# An antibody Fv against the MutT surface

A phenylalanine on an exposed strand, flanked by tyrosines, marks this site on the target, the NUDIX-family 8-oxo-dGTP pyrophosphatase MutT from Flavobacteriaceae. Every structure and binding outcome here is a prediction, with no experimental measurement behind it.

Target sequence: MKTLHIASVAIINPNKELLLVCKKNSEFYQLTGGKMQNGENDIETIIREAKEEIGLEIQPHQLTFLGSHQTKAVNEHNTMVHGYVYWLHLPYFFEPVIANEIDKFVWMNKNNYQEYSWAHLAKELVQPKWLSL

Starting Fv: VH: EVQLVESGGGLVQPGGSLRLSCAASGFTSSYGLMHWVRQAPGKGLEWVASIQPYFGDTSYADSVKGRFTISADTSKNTAYLQMNSLRAEDTAVYYCARIDVSDEDPPSPHTMSYWGQGTLVTVSS VL: DIQMTQSPSSLSASVGDRVTITCRASQSINTFLAWYQQKPGSAPSLLIYSATRLYSGVPSRFSGSRSGTDFTLTISSLQPEDFATYYCQQNLPSPPYTFGQGTKVEIK

Co-folded model of the target and the binder:
């Protein structure tokens, strides 16, 4: 059993929609984020990954720590994810500029979210809190 | 000026209860956890409990689970520690702690950059 | 739970000495390690976060390093105000947030 340590951000727009992204060759929608690199903390990882994946510039003070969660990875065999998740309310509408290994995105709303397959971290930790908005 | 002030400590008999308060002031924005950390006389530091004030999520050390309850009132910038079924081994100075946020090189939210001065709890017959 | 083994438990040193304190984690904690200083009668204060990063206002004679699960706090030239007890703390964003047992630095 392998464990990945992931820092991720739940991005909410002014309509209370949640941004999820999907990697090439995956059907699972996940939070923006990734593995922490040498010497990075979780906030620095989120800032780097958001710029790389969706072209969003985040300042540390915009982030609220949501919590940590352990679950099974959806895209990797026999792998646990230990996720450190932050919450970001954007005061404006944002069009992601997707790049790297991300091939599509969705702004989830209360009418469409059940039509998509959610990665476990997003579904188990973030979805309940997001639905209560 | 950023400040954390604990109150509510005192002398209590085994099996009794106390409620500690941690009032925060001077924080403009906080996204991190609020923590309680205790130190028995002549001993080291022991993490006790944490709360995410915005969402209310809590966590506890095994030594206090089921006896202590952490809570927060965000309108008053105050965290609380309700301590029930107190034991002699709970005798300690209780500190509250939380992080400071910086744009350039922020600590993680579970790092304790600000500490109160502590409040003493003595559990004795 | 992750155990933090801190050594030595105490040491004696003179002003100007180079002092090193070590902390070993029982499993990987990445860079989620902090160092605190505590003077008698006072609350702890943060020195180092994320294993190697100097907290704002902390003198540059303090430094932290990491090699795998081994972490070191170094005071390059001990000053009179540095006689205190030092604690490491693992703080992965998943409790518990375990402290080492402390190292008391005393004047020789």
């Amino acid at each position: 059993m392998k464990t990945l340590h992931i820092a991720s951000v739940a991005i909410i727009n002014p309509n209370k929609e949640l941004l999820l992204v999907c990697k090439k060759n995956s059907e699972f929608y996940q939070l923006t984020g990734g593995k922490m690199q040498n010497g990075e903390n979780d906030i620095e990882t989120i800032i780097r990954e958001a710029k790389e994946e969706i072209g969003l510039e985040i300042q540390p003070h915009q982030l609220t720590f949501l919590g940590s969660h352990q679950t099974k990875a959806v895209n990797e065999h026999n792998t646990m994810v230990h996720g450190y998740v932050y919450w970001l309310h954007l005061p404006y509408f944002f069009e992601p500029v997707i790049a790297n290994e991300i091939d599509k995105f969705v702004w989830m709303n209360k009418n469409n979210y059940q039509e998509y397959s959610w990665a476990h971290l997003a579904k188990e930790l973030v979805q309940p809190k997001w639905l209560s908005l | 000026e950023v400040q954390l002030v604990e109150s509510g400590g005192g002398l209590v008999q085994p099996g009794g209860s106390l409620r500690l308060s941690c009032a925060a002031s001077g924080f403009t924005s906080s996204y991190g956890l609020m923590h309680w950390v205790r130190q028995a006389p002549g001993k080291g530091l022991e993490w006790v409990a944490s709360i995410q004030p915005y969402f209310g999520d809590t966590s506890y050390a095994d030594s206090v689970k089921g006896r202590f309850t952490i809570s927060a009132d965000t309108s008053k910038n105050t965290a609380y520690l309700q301590m029930n079924s107190l034991r002699a081994e709970d005798t300690a100075v209780y500190y509250c702690a939380r992080i400071d946020v910086s744009d350039e090189d922020p600590p993680s939210p579970h790092t304790m950059s600000y500490w109160g001065q502590g409040t003493l709890v003595t559990v004795s017959s | 739970d992750i155990q933090m083994t801190q050594s030595p438990s105490s040491l004696s040193a003179s002003v100007g000495d180079r002092v090193t304190i070590t902390c070993r984690a029982s499993q990987s904690i990445n860079t989620f390690l902090a160092w605190y200083q505590q003077k008698p009668g006072s609350a702890p204060s943060l020195l180092i976060y994320s294993a190697t990063r100097l907290y704002s206002g902390v003198p540059s004679r303090f430094s932290g390093s990491r090699s795998g699960t081994d972490f070191t706090l170094t005071i390059s030239s001990l000053q009179p105000e540095d006689f205190a007890t030092y604690y490491c703390q693992q703080n992965l964003p998943s409790p518990p947030y375990t402290f080492g047992q402390g190292t008391k630095v005393e004047i020789k």

Binder residues carry HC (heavy chain) or LC (light chain), and unprefixed residues belong to the target. Numbering is sequential along each chain, following no antibody scheme.

At the start, HC Y31, HC L33, HC Q52, HC H110 and LC P93 gather around that phenylalanine, F65. Each round is compared with the reference, the best design up to that point, and its substitutions are kept only if it becomes the new reference.

## The CDR1 loops and their neighbours

What do HC Y31F, HC V101L and LC R53S together do to affinity? They sharply reduce it in the prediction. In the reference, HC Y31 lies against I43, L63 and T64, HC V101 grazes H61, and LC R53 forms a salt bridge with E44 and a hydrogen bond to the G39 backbone. Serine cannot replace that charge pairing, a plausible cost, but the variant cannot be placed reliably and no substitution is isolated.

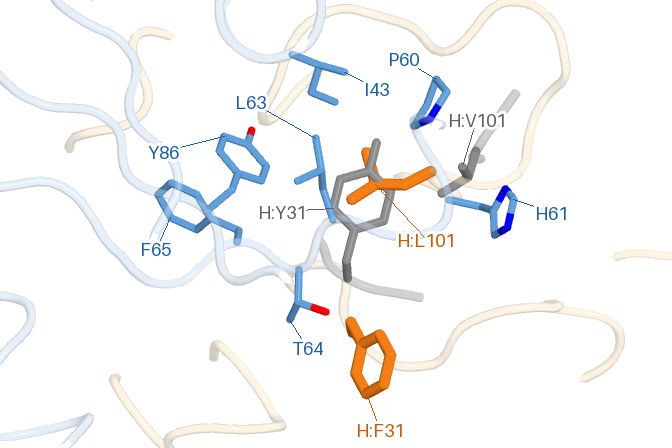
HC Y31F and HC V101L near I43, H61 and F65, with old side chains gray, new ones orange and target residues blue. Throughout, dashed lines are the polar contacts of just the one model drawn; the text follows the consensus of the predictions, so the two can differ.

True or false: LC N30I costs the binder some binding. False; it gains predicted binding and becomes the reference. The asparagine only brushes M36, whereas isoleucine rests against both M36 and H5, suggesting that this patch suits a nonpolar side chain. Nearby, LC F32 gains contact with N41, and LC S94 a hydrogen bond to S68.

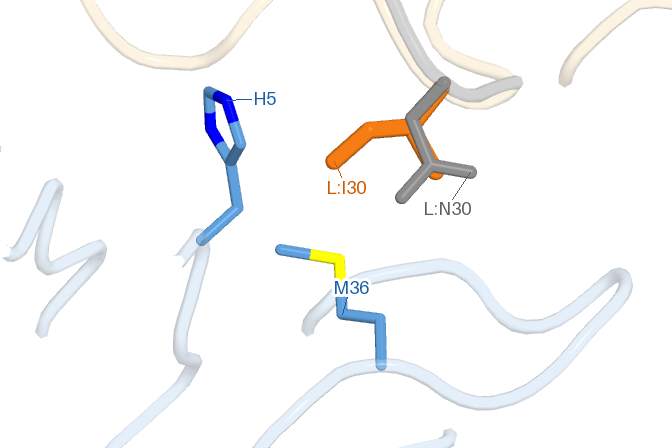
LC N30I beside target H5 and M36.

Does binding survive HC Y31V, HC F55I and HC S102T intact? No, it is predicted to weaken greatly. Beforehand, HC F55 sits against L66, W87 and K129, HC Y31 skims T64 and F65, and HC S102 has no lasting contact. Trading aromatic rings for smaller branched side chains may remove useful surface, though the variant yields no dependable structure to check.

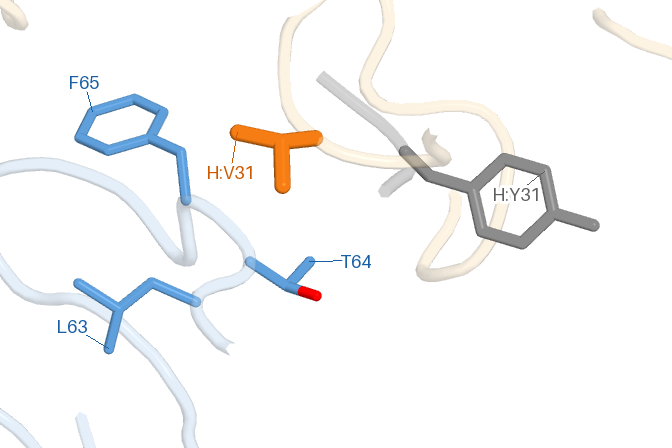
HC Y31V, laid onto the earlier design's pose, near target L63, T64 and F65.

## LC CDR3 and the surrounding loops

Does LC L92Y hurt binding? Yes, in this reference it badly hurts modelled binding. The leucine makes only glancing contact with Y84, and the tyrosine variant has no well-defined placement, so the contacts do not explain the loss.

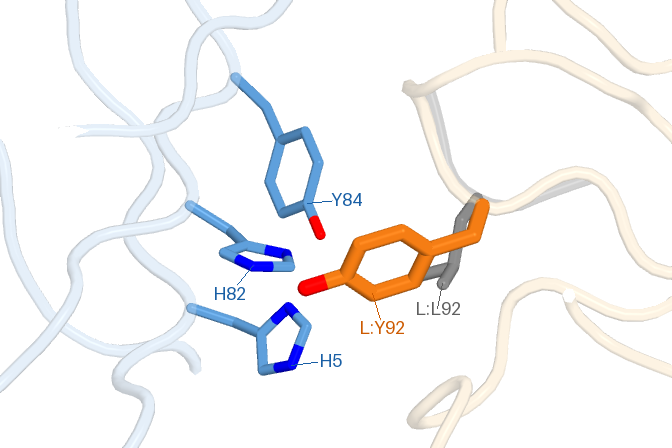
LC L92Y, laid onto the earlier design's pose, near target H5, H82 and Y84.

Does combining LC F32L, LC S94V and LC P95T weaken or strengthen the association? It greatly weakens the computed association. In the reference, LC F32 covers M36, N41 and D42, LC S94 hydrogen-bonds to S68, and LC P95 grazes S68. Valine has no hydroxyl and leucine offers less surface than a ring; either may matter, but the new contacts are uncertain.

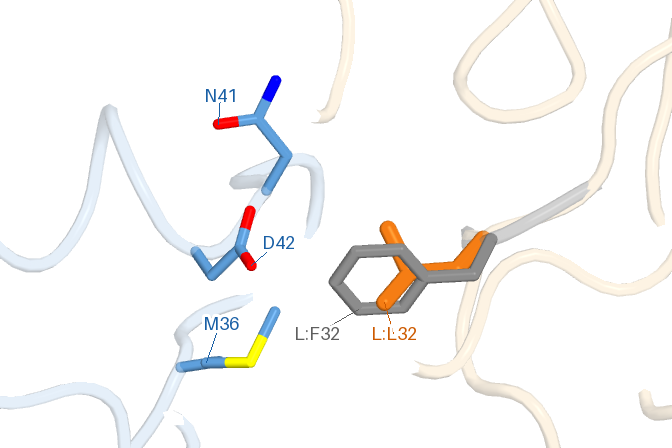
LC F32L beside target M36, N41 and D42.

With HC Y54N, LC T31S and LC S94T, is the result a stronger or weaker binder? Much weaker, by prediction. HC Y54 leans on T64 and hydrogen-bonds to H89, while asparagine keeps only a faint touch on T64. LC S31 loses the threonine's light contact with G39 and E40, but LC T94 preserves the bond to S68. HC CDR3 also shifts, with HC P106 taking over N41 and P60 from HC P107, which loses I43 too. The missing tyrosine contacts are therefore only one possible cause.

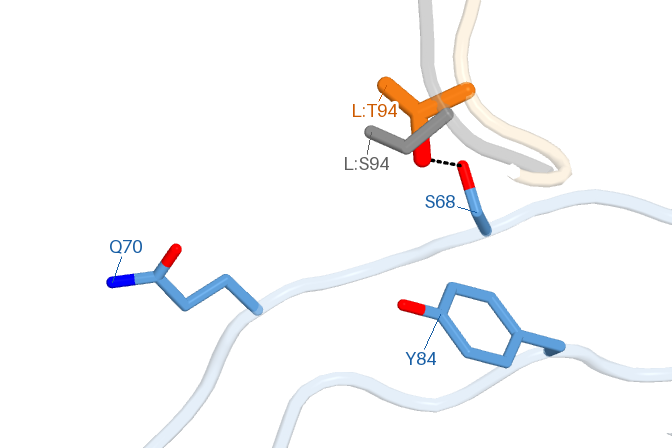
LC S94T near target S68, Q70 and Y84.

What happens to affinity with HC F55W, HC P106F and LC L92Y? Predicted affinity rises, and all three enter the reference. HC W55 keeps W87 and K129 but gives up L66. Where HC P106 meets only E44, phenylalanine spreads over I43, E44 and P60 and bonds through its backbone to N41, taking over contacts from HC P107. HC V101 gains I43, and HC D103 gains P60 and the H61 backbone.

LC Y92, replacing a leucine that grazes Y84, lies against H5 and H82 and hydrogen-bonds to H82. Since this substitution does badly alone, its value appears to depend on the accompanying HC changes.

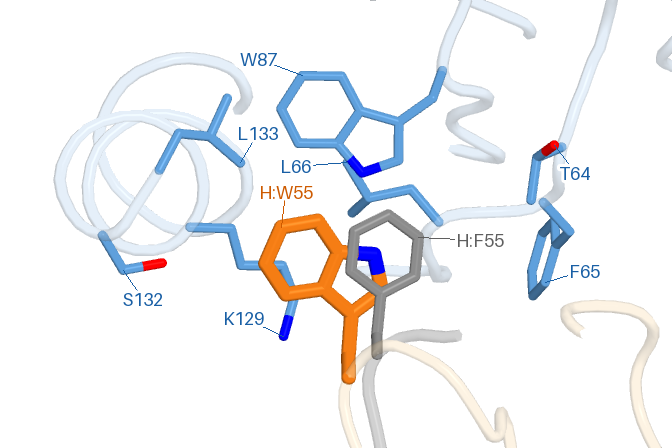
HC F55W near target L66, W87 and K129.

## HC CDR2 and the CDR3 loops

True or false: HC D103P, HC F106P and HC H110F together cost binding. True, much of the predicted binding is lost, and no reliable complex emerges. In the reference, HC D103 touches P60 and hydrogen-bonds to H61, HC F106 covers I43, E44 and P60, and HC H110 brushes F65. The prolines remove a polar group and a ring while constraining the loop, any of which could contribute.

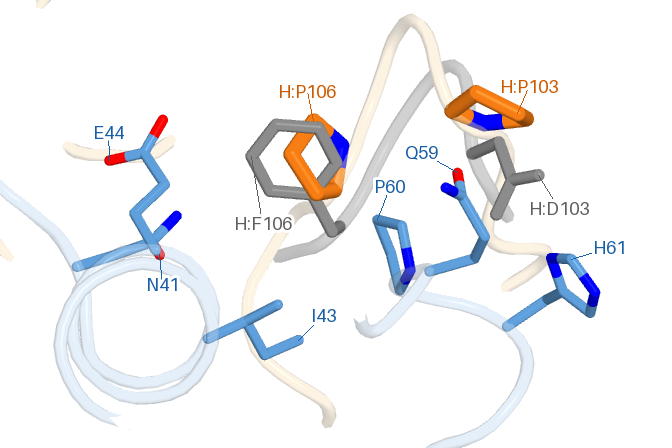
HC F106P and HC D103P near target I43, E44, P60 and H61.

Does binding survive the reversal HC W55F? Yes, it is predicted to stay essentially intact, and the reference keeps tryptophan. Phenylalanine holds W87 and K129 and regains L66, while HC D103 slips off P60. Either ring seems adequate, so tryptophan is unlikely to account for the earlier gain.

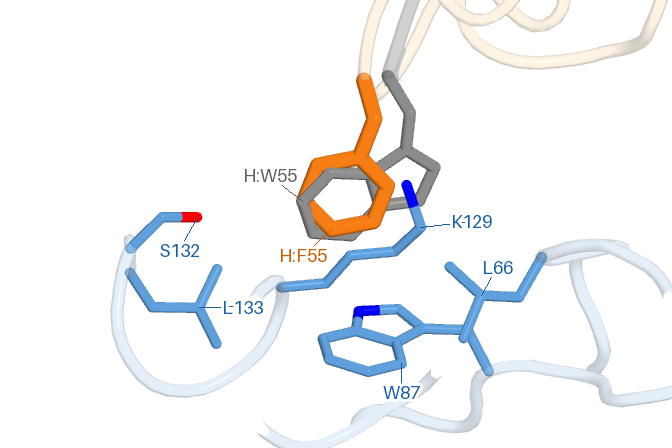
HC W55F beside target L66, W87 and K129.

Does LC P93S hurt binding? No, computed binding is essentially unchanged, and proline stays. Proline rests on Y84 with backbone hydrogen bonds to S68 and H82. Serine bonds through its backbone to S68 and Y84 and also hydrogen-bonds to H82, while LC T31 loses contact with G39. The new polar contacts may offset the lost packing.

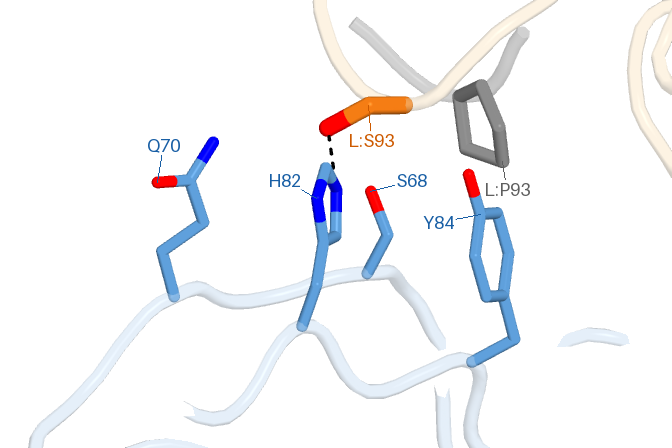
LC P93S among target S68, H82 and Y84.

Do HC Y54R, HC V101E and LC S50R weaken or strengthen the association? They weaken it severely in the model. Beforehand, HC Y54 skims L133, HC V101 nestles against I43 and P60, and LC S50 hydrogen-bonds to N41. A charge against that nonpolar pair, or a long arginine in a serine's space, could be costly, but no trustworthy structure separates these possibilities.

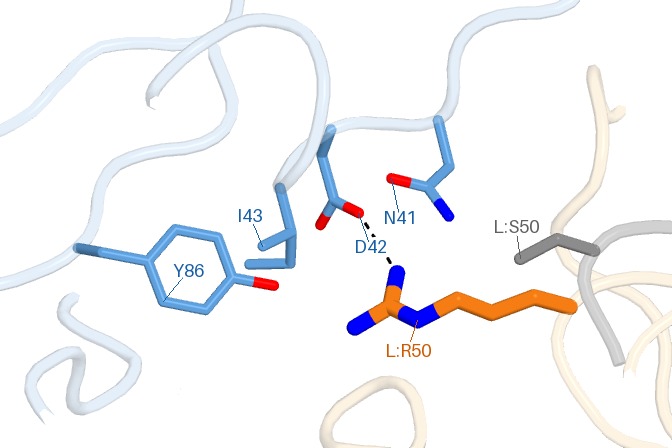
LC S50R near target N41, D42 and I43.

Would you call the HC Y54H variant a stronger or weaker binder? Neither; it is predicted to be comparable, and tyrosine stays. Histidine gives up a marginal touch on L133, while HC Y31 gains contact with T64. In this reference, the position seems to contribute little directly.

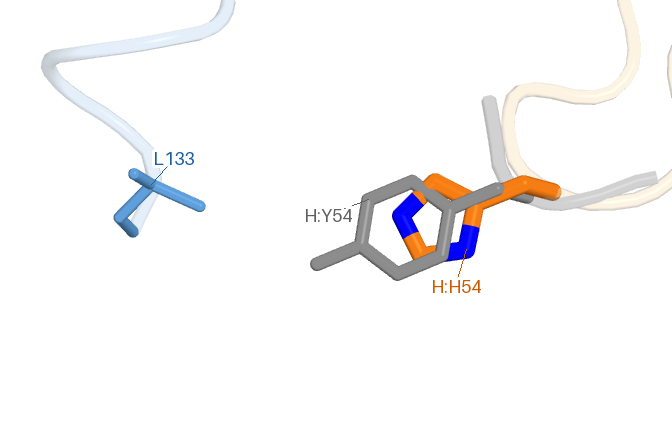
HC Y54H near target L133.

What does HC F106P alone do to affinity? It steeply reduces predicted affinity. The ring that covers I43, E44 and P60 is gone, and the binder no longer settles into a clear position. Proline serves here in earlier references, but those have LC L92. Every variant pairing HC P106 with LC Y92 fares poorly, which suggests that the tyrosine needs the phenylalanine's support.

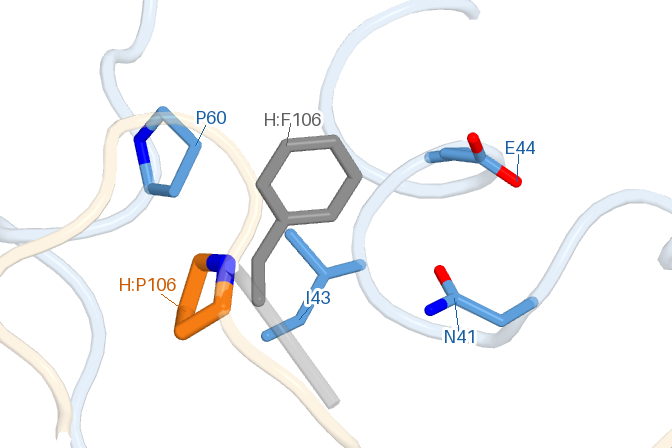
HC F106P, laid onto the earlier design's pose, near target N41, I43, E44 and P60.

## LC CDR1 beside M36

True or false: LC I30L costs some binding. False; predicted binding is retained, and isoleucine stays in the reference. Both side chains lie against H5, and HC W55 picks up L66 in the variant. Nonpolar bulk probably matters more here than the exact branching.

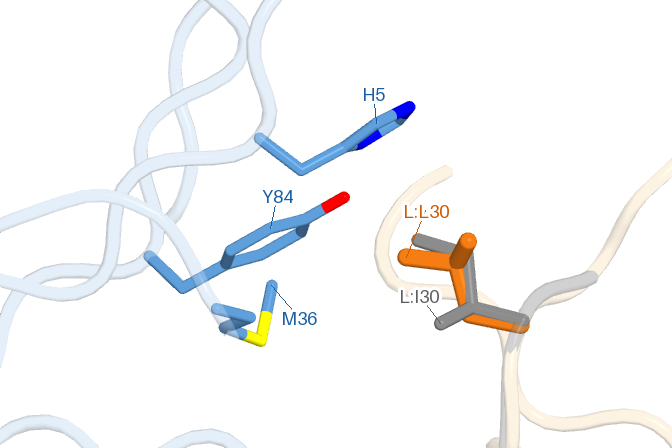
LC I30L near target H5, M36 and Y84.

Does binding survive LC F32Y intact? Yes, it is predicted to improve, making this the reference. Both rings contact M36 and Y84, so the differences lie elsewhere: HC Q52 gains packing with F65, HC H110 meets Y84, and the LC N91 backbone hydrogen-bonds to Y84, while LC P93 loses its bond to S68. The added hydroxyl shows no hydrogen bond to the target and may act by adjusting the neighbouring loops.

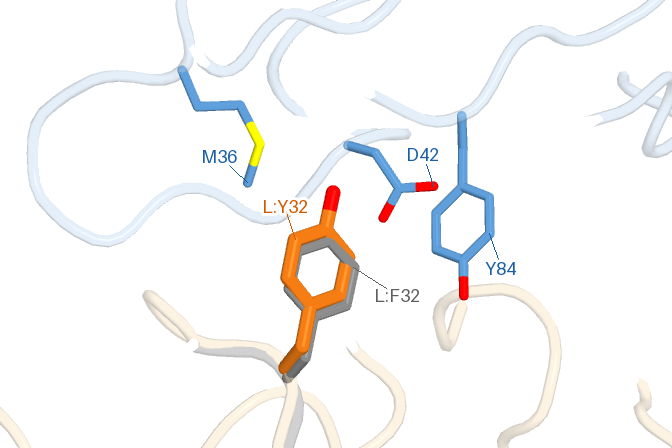
LC F32Y beside target M36, D42 and Y84.

## HC CDR3 near D42 and Y86

Do HC P107R, HC S108Y and LC R53Y hurt binding? Yes, they are predicted to hurt it badly. In the reference, HC P107 lightly touches N41, I43 and Y86, HC S108 hydrogen-bonds to D42, and LC R53 pairs with E44. Crowding and the loss of partners for these acidic residues are both plausible causes, although the variant's placement is too uncertain to tell.

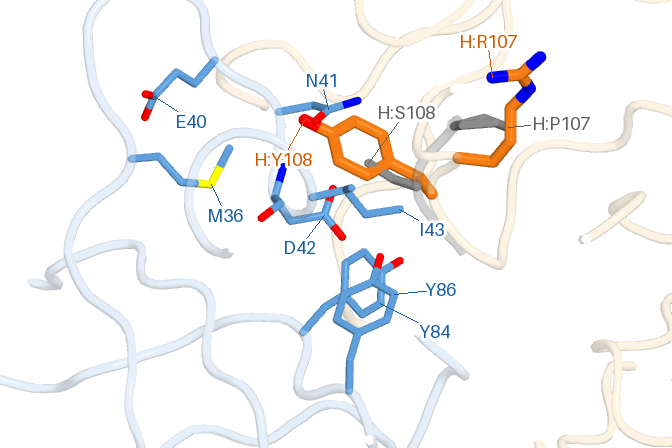
HC S108Y and HC P107R, laid onto the earlier design's pose, near target N41, D42, I43 and Y86.

Does HC P109E weaken or strengthen the association? It greatly weakens the modelled association. Proline fits against F65, Y84 and Y86, whereas glutamate keeps only F65. HC Q52 also loses its hold on F65, and HC V101 loses I43. This aromatic cluster probably suits a compact nonpolar ring far better than a flexible, charged side chain.

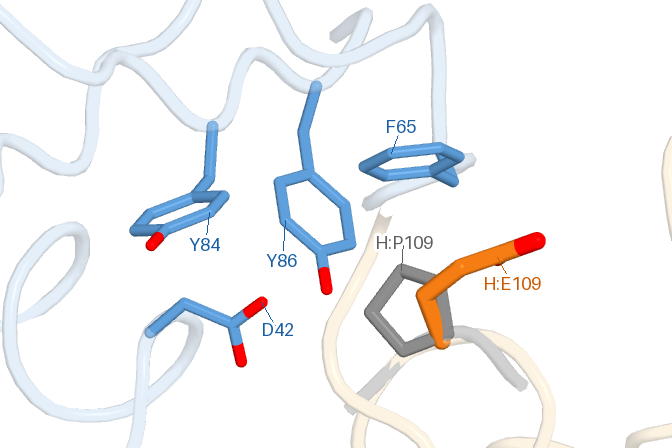
HC P109E among target D42, F65, Y84 and Y86.

## The whole interface

The best design overall comes from the LC F32Y round and is predicted to bind far better than the start. It carries HC F55W, HC P106F, LC N30I, LC F32Y and LC L92Y.

Final Fv: VH: EVQLVESGGGLVQPGGSLRLSCAASGFTSSYGLMHWVRQAPGKGLEWVASIQPYWGDTSYADSVKGRFTISADTSKNTAYLQMNSLRAEDTAVYYCARIDVSDEDFPSPHTMSYWGQGTLVTVSS VL: DIQMTQSPSSLSASVGDRVTITCRASQSIITYLAWYQQKPGSAPSLLIYSATRLYSGVPSRFSGSRSGTDFTLTISSLQPEDFATYYCQQNYPSPPYTFGQGTKVEIK

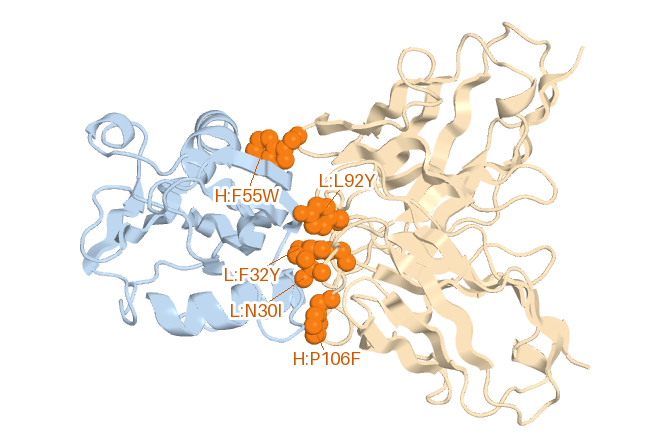
The final complex, with the target pale blue, the binder pale orange and side chains that differ from the start as orange spheres.

What does this target want from a binder? At the centre, the predictions favour a compact HC P109 against F65, Y84 and Y86, with HC L33 and HC Q52 also meeting F65. Around it they favour phenylalanine at HC 106 over I43, E44 and P60, tyrosine at LC 32 against M36 and Y84, isoleucine or leucine at LC 30 beside H5, and phenylalanine or tryptophan at HC 55 against W87 and K129. Tyrosine at LC 92 engages H5 and H82, but is favoured only alongside HC F106.

The preferred model also keeps salt bridges from HC D57 to K129 and LC R53 to E44, and hydrogen bonds from HC D103 to H61, HC S108 to D42 and LC S50 to N41, though none is tested alone. Histidine at HC 54 and serine at LC 93 are tolerated. The predictions argue most directly against glutamate at HC 109 and against pairing HC P106 with LC Y92. Less certainly, they discourage stripping out contacting aromatic rings or putting bulky or charged residues where small ones meet the target.